# Shaping a nanobody against a Caloramator protein

The starting design was a nanobody modelled against the putative Se/S carrier protein-like domain-containing protein from Caloramator.

Target sequence, possibly one domain of the protein: MEYIIVTFESTNFAIQAESVLKSRNLNIQIIPTPREITLSCGISILTQIENLNEIDELVKLGKIRIKEVYKYVKDEVKTLERLRP

Starting nanobody: QVQLQESGGGLVQAGGSLRLSCAASERTDSFFAMGWFRQGPGKEREFAAAIIIPIDITYYADSVKGRFTISRDNDKNTVYLQMNSLKPDDTAVYYCAAARKSSYGGIYSESLYDYWGQGTQVTVSS

Modelled complex:
Amino acid sequence: MEYIIVTFESTNFAIQAESVLKSRNLNIQIIPTPREITLSCGISILTQIENLNEIDELVKLGKIRIKEVYKYVKDEVKTLERLRP
Amino acid sequence: QVQLQESGGGLVQAGGSLRLSCAASERTDSFFAMGWFRQGPGKEREFAAAIIIPIDITYYADSVKGRFTISRDNDKNTVYLQMNSLKPDDTAVYYCAAARKSSYGGIYSESLYDYWGQGTQVTVSS
Repeated sequence: MEYIIVTFESTNFAIQAESVLKSRNLNIQIIPTPREITLSCGISILTQIENLNEIDELVKLGKIRIKEVYKYVKDEVKTLERLRP
Repeated sequence: QVQLQESGGGLVQAGGSLRLSCAASERTDSFFAMGWFRQGPGKEREFAAAIIIPIDITYYADSVKGRFTISRDNDKNTVYLQMNSLKPDDTAVYYCAAARKSSYGGIYSESLYDYWGQGTQVTVSS
């Protein structure tokens, strides 16, 4: 099972996104933004990669506003891989 | 009914190392997070380290960053705290804690964690 981390420009955007995603019954969790990710607010959303299509649609509809989407890569070194919107 | 059991505490000289273990009565991947808190003499209990499950994202208090490493072994239902370069100020009772879901209080707050161990004493002598 693969996970994504969604980052935000501000705490308000993160709170709004959490509310919208929960209302659509998506399984999400709130985490502190990993230290490897800079220039984002300190709150991020952790969810399954399968939810990315619905998140992308919600962004296009203007229902939520996100900054970046990262995939956690577990190979020899823990790295976050930026996914393109 | 979740039970957490810490072990590995003891007396160690400054500069030394210890590894704490926290055995859970169920699989660690049933939790959102597990962590370690500590309470030194005459101090309030404070956050030391946490791990977000299942992807094992780790977080540390500034006072232990670079010296402590949290990890887990899912096959053994156990979380570890590797403590290196120990200082007298690290003397404390160390508590293991676990949480099933996130909240805005975040992993740094005791209020996130619903399950707690009894604690294990770590004493660092000069």

Numbering runs sequentially along each chain, without an antibody scheme, and residues are the binder's unless marked as the target's. Nothing here was made or tested; both structures and binding outcomes were computed.

All three binding loops met the target. In CDR1, F32 lay against target strand residues Q29 and I31. In CDR2, I52 touched target I31, P54 and I55 together covered target Y3, L46 and Y72, and I57 and Y59 met target P34 and P32. In CDR3, S102 hydrogen-bonded to the backbone of target I30, Y104 reached target helix residues I15 and E18, and I107 and Y108 rested on target P32.

## Candidate 1

With R100S, K101R and G105Y, predicted binding was looser than for the starting design. None of these CDR3 residues had made steady target contact, and the candidate had no reliable pose, so contacts did not explain the loss.

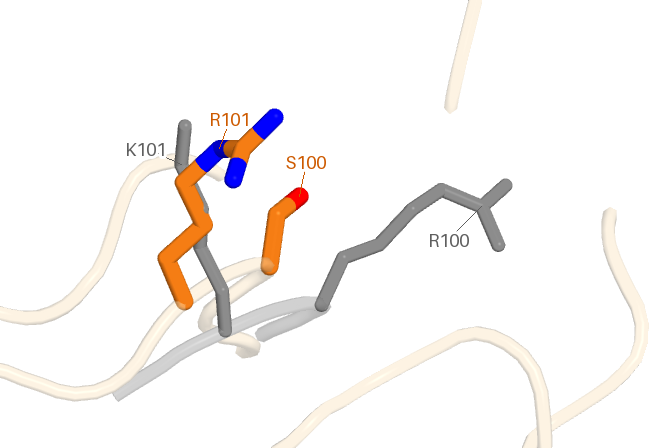
K101R and R100S, with no target residue near enough to draw; close-ups show old side chains in gray, new ones in orange and target residues in blue. Here and below, any dashes link polar atoms that lie close in one sampled model; the text counts only contacts that most of the models share.

## Candidate 2

After D56E and S102Y, predicted affinity fell far below the running best. D56 in CDR2 had only grazed target K78, whereas S102 had sat against target Q29 and I30. No dependable pose emerged, but tyrosine may have been too bulky so near the target backbone.

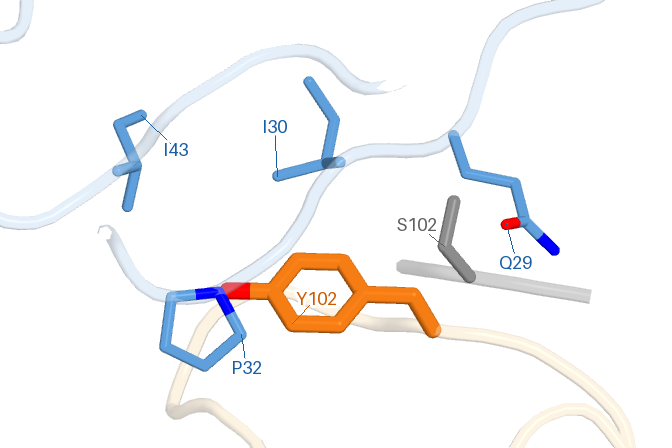
S102Y beside target Q29, I30, P32 and I43.

## Candidate 3

The F32D/S102P variant was predicted to bind worse. Its placement was uncertain, but aspartate put a charge where a ring had covered target I31, and proline could not donate serine's hydrogen bond to target I30. Either could have mattered.

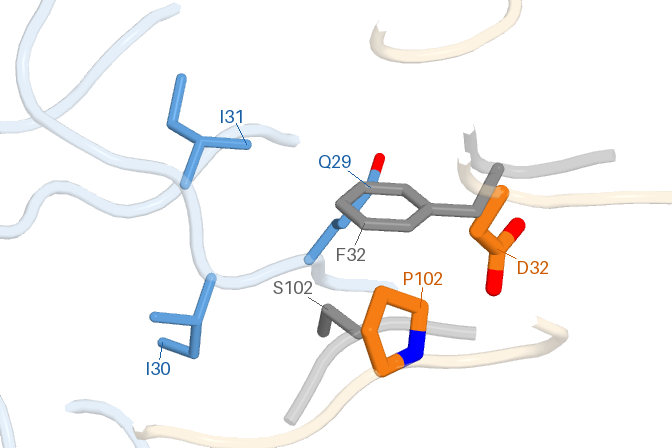
S102P and F32D with target Q29, I30 and I31.

## Candidate 4

The binder carrying P54L and A99L was predicted to outperform the starting design and became the running best. L54 kept proline's contact with target Y3, while position 99 in CDR3 still had no steady partner. I55 gained a backbone hydrogen bond to target Y72 and D56 a salt bridge to target K74, although S102 lost its contacts. Removing proline may have let CDR2 settle differently, but neither mutation was tried alone.

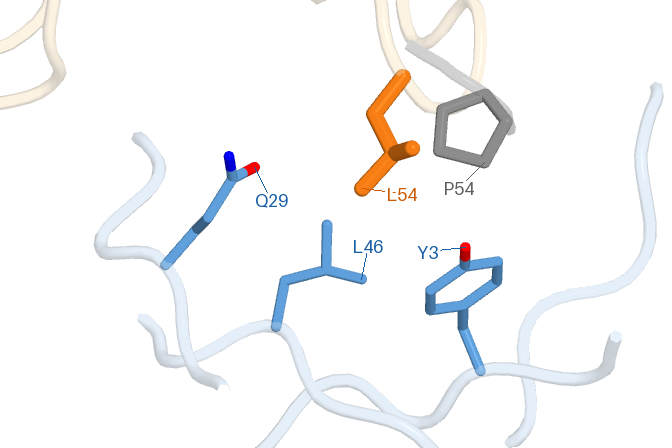
P54L near target Y3, Q29 and L46.

## Candidate 5

With F32L and Y108Q, modelled binding was far looser than for the running best. L32 reached target Q29 but no longer I31, and Q108 lost tyrosine's light touch on target P32 and R35. Y104 also left target I30, though S102 regained its hydrogen bond. The aromatic rings may have supplied coverage that smaller side chains could not.

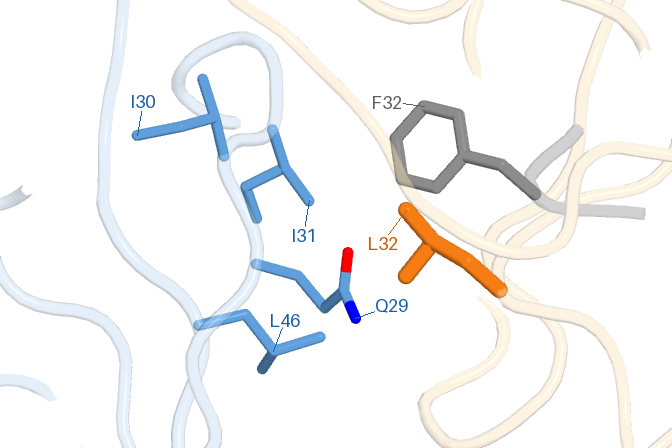
F32L with target Q29, I30, I31 and L46.

## Candidate 6

After L54I, L99A and K101E, the binder showed a large predicted loss in affinity. I54 touched target L46 as well as Y3, A99 had no steady partner, E101 brushed target Q29, and S102 gained hydrogen bonds to target Q29 and I30. These added contacts left the loss unexplained.

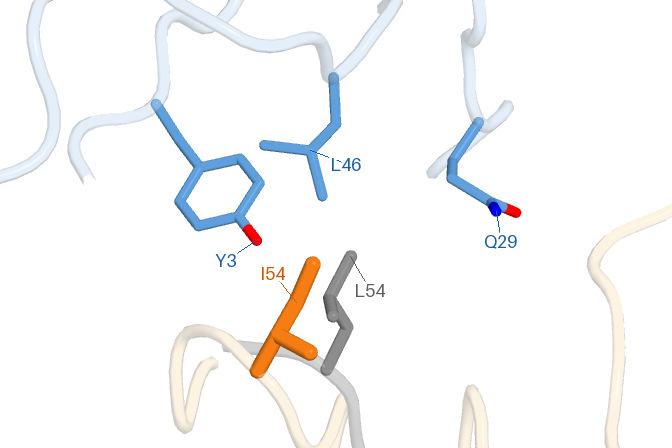
L54I near target Y3, Q29 and L46.

## Candidate 7

The L54F/D56E/Y59D variant was predicted to bind far worse and lacked a clear pose. The mutations altered CDR2's contact with target Y3, its salt bridge to target K74 and its hold on target P32. Aspartate probably could not replace Y59, which both lay against that proline and hydrogen-bonded to its backbone.

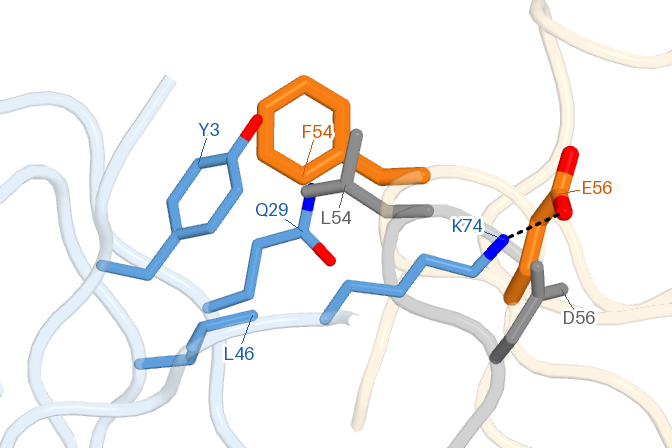
L54F and D56E with target Y3, Q29, L46 and K74.

## Candidate 8

The binder carrying I57W, Y104S and G106P was predicted to underperform the running best by far. I57 had contacted target P34 and Y72; Y104 had nestled among target I15, E18, I30 and I43; and G106 had skimmed target P32. Without a reliable pose, crowding, lost packing and a stiffened CDR3 all remained possible causes.

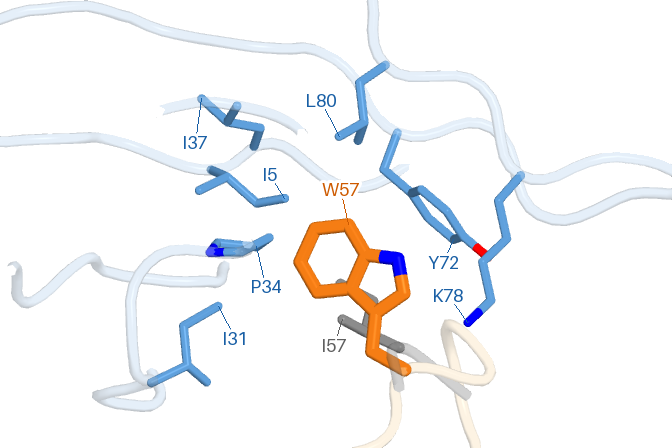
I57W among target I5, I31, P34 and Y72.

## Candidate 9

With G106D and Y108P, computed binding was far looser, and the pose was unresolved. Both original residues had touched target P32 only lightly, so direct contacts explained little. Removing glycine and adding proline both restrict a backbone, which may have distorted CDR3.

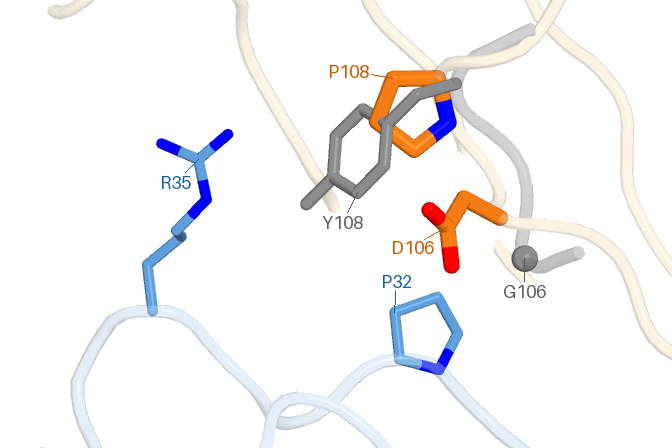
Y108P and G106D, laid onto the earlier design's pose, near target P32 and R35.

## Candidate 10

After L54P and Y104S, predicted affinity dropped below the running best. P54 merely grazed target Y3 and K74. S104 kept a faint contact with target I30 but lost tyrosine's packing and its hydrogen bond to target E18. Serine's hydroxyl presumably could not reach the helix, although the reversion at 54 may also have contributed.

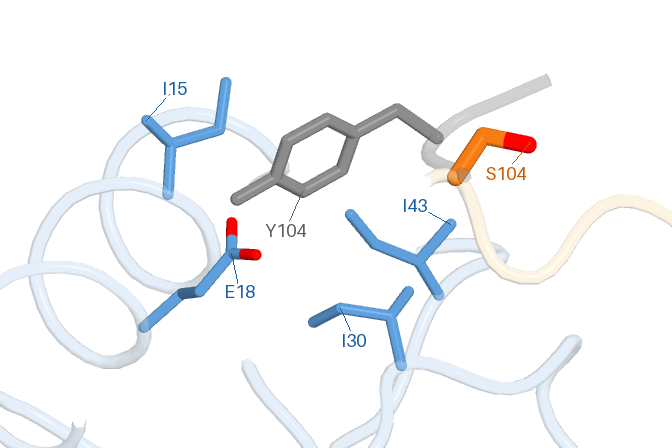
Y104S with target I15, E18, I30 and I43.

## Candidate 11

The Y59V/Y104A/I107V variant was predicted to bind far worse and could not be placed reliably. It shortened a side chain on target P32 and removed the tyrosines that had hydrogen-bonded to target P32 and E18. Losing those rings was the larger chemical change and the likelier cause.

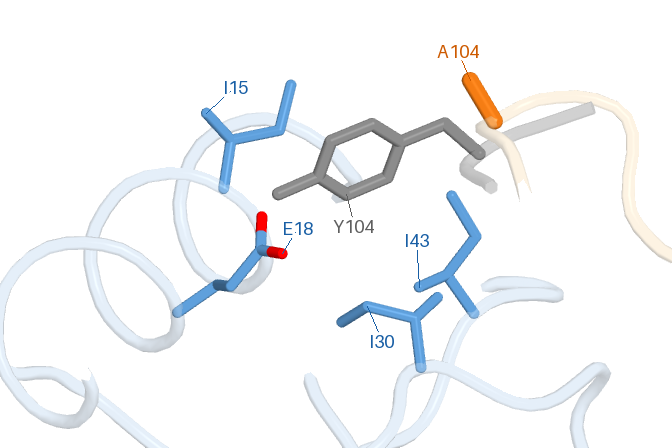
Y104A, overlaid on the earlier design's pose, with target I15, E18, I30 and I43.

## Candidate 12

The binder carrying Y104T and G106H was expected to fall far short of the running best. Its pose was uncertain. Threonine probably could not span target I30 and E18 as tyrosine had, while histidine may have crowded target P32.

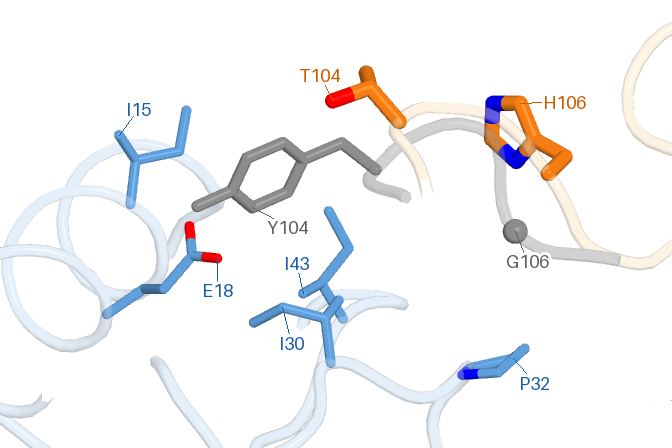
Y104T and G106H, laid onto the earlier design's pose, with target I15, E18, I30, P32 and I43.

## Candidate 13

With I57Y and Y59R, predicted binding was far looser, and no convincing pose formed. The original residues had covered target P34 and P32. Tyrosine may have been too large at 57, while arginine brought positive charge to a nonpolar patch near target R35.

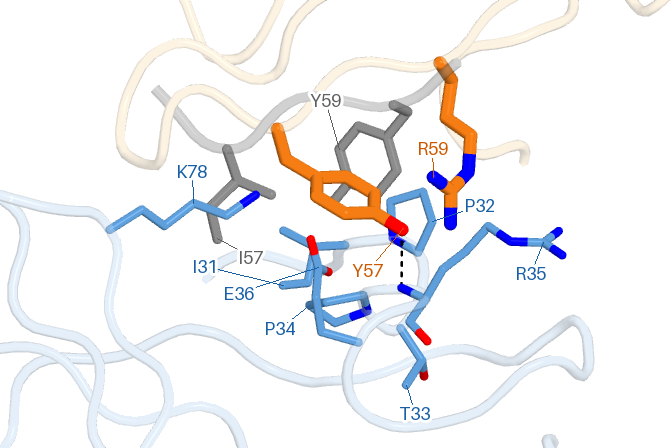
I57Y and Y59R near target P32, P34 and R35.

## Candidate 14

After L54G, I55L and Y104H, computed affinity fell steeply, leaving the pose undefined. Glycine removed the side chain on target Y3, leucine reshaped the one on target Y3, L46 and Y72, and histidine shortened the reach toward target E18. Their effects could not be separated.

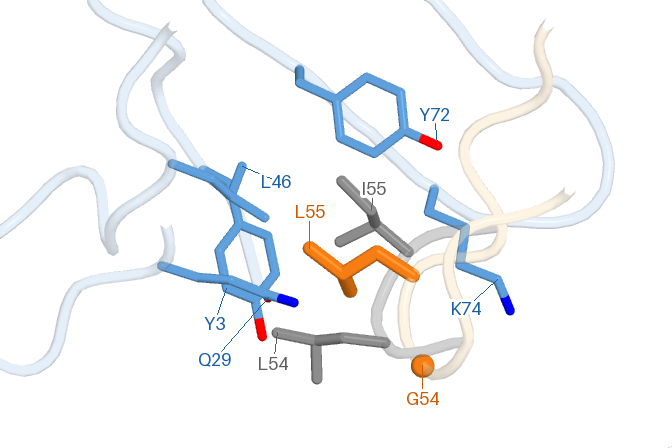
I55L and L54G with target Y3, Q29, L46, Y72 and K74.

## Candidate 15

The I57M/L112D variant was predicted to bind better and became the running best. M57 kept the contacts with target P34 and Y72, while position 112 in CDR3 had no steady partner before or after. L54 gained a backbone hydrogen bond to target K74 and I52 met target P32, but D56 lost its salt bridge and Y104 its packing against target E18 and I43. Flexible methionine may have fitted more easily, though L112D could have acted indirectly.

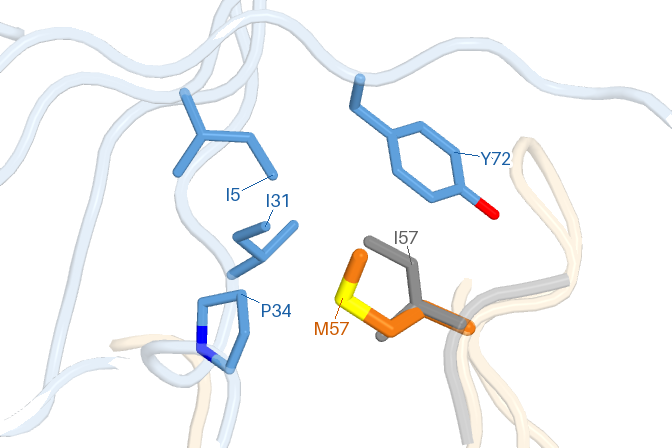
I57M among target I5, I31, P34 and Y72.

## Candidate 16

The binder carrying K101R, S103T and I107V was predicted to outperform the running best and replaced it. Like their predecessors, R101 had no steady contact, T103 brushed target I30 and V107 rested on target P32. I52 shifted from target P32 to I31, and Y104 again lay against target E18. These conservative mutations may have subtly adjusted how the loops sat.

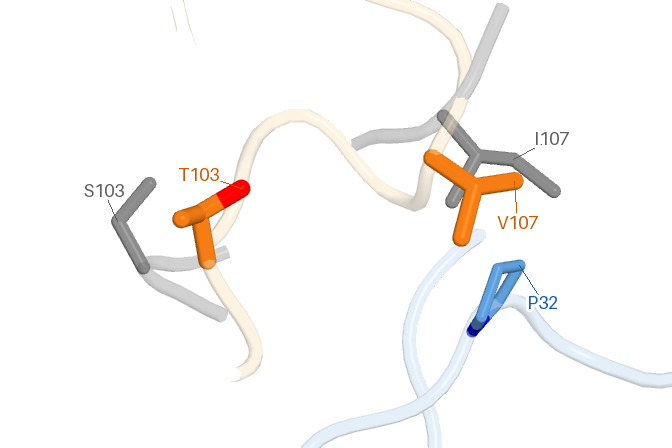
I107V and S103T with target P32.

## Candidate 17

With F32I, I55E and Y104V, modelled binding was far looser than for the running best. No trustworthy pose emerged. The rings facing target I31 and the target helix were gone, and glutamate probably suited the largely nonpolar patch of target Y3, L46 and Y72 poorly.

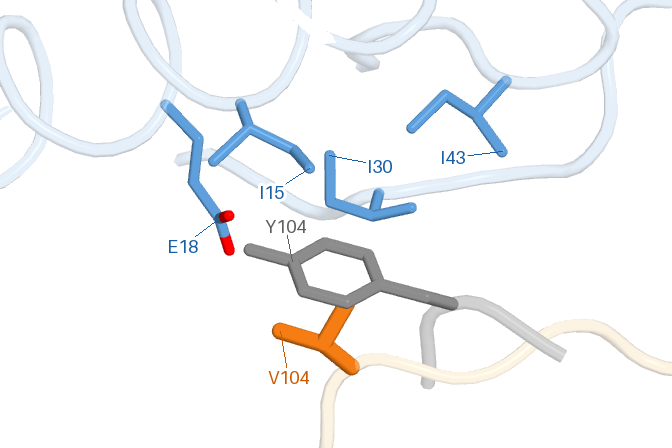
Y104V, overlaid on the earlier design's pose, with target I15, E18, I30 and I43.

## The final design

Candidate 16 was the best overall, with a well-defined modelled interface and far better predicted binding than the start. It carried P54L, I57M, A99L, K101R, S103T, I107V and L112D.

Final sequence: QVQLQESGGGLVQAGGSLRLSCAASERTDSFFAMGWFRQGPGKEREFAAAIIILIDMTYYADSVKGRFTISRDNDKNTVYLQMNSLKPDDTAVYYCAALRRSTYGGVYSESDYDYWGQGTQVTVSS

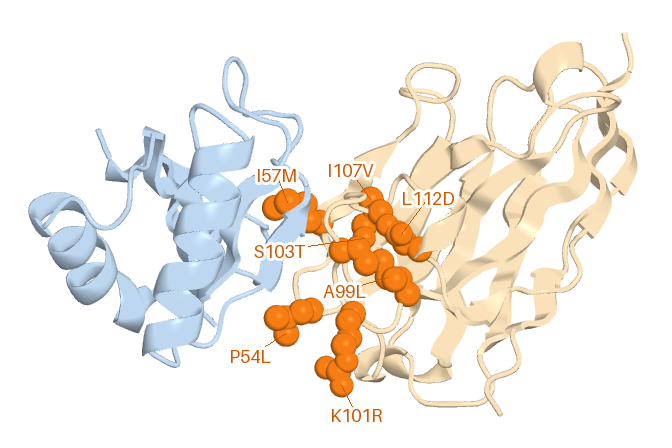
The final complex, with the target in pale blue, the binder in pale orange and side chains that differ from the start as orange spheres.

## What this target wants

The predictions favored keeping three aromatic anchors: F32 on target Q29 and I31, Y59 on target P32, and Y104 between target I15, E18 and I30. Both tyrosines combined packing with a hydrogen bond. Every candidate that replaced an anchor fared worse, although each carried other mutations too.

Around them, the predictions favored medium-sized nonpolar side chains: I52 on target I31, L54 and I55 over target Y3, L46 and Y72, M57 on target P34 and Y72, and V107, joined by Y108, on target P32. Backbone hydrogen bonds from L54 and I55 to target K74 and Y72, and a small serine at 102 bonding to target I30, supplemented this packing.

They disfavored combinations that put rings at 57, charges at 32, 55 or 59, tyrosine or proline at 102, or replacements at G106 or Y108. Extra contacts alone did not ensure better predicted binding. The gains came from combinations that kept the anchors and made modest changes around them.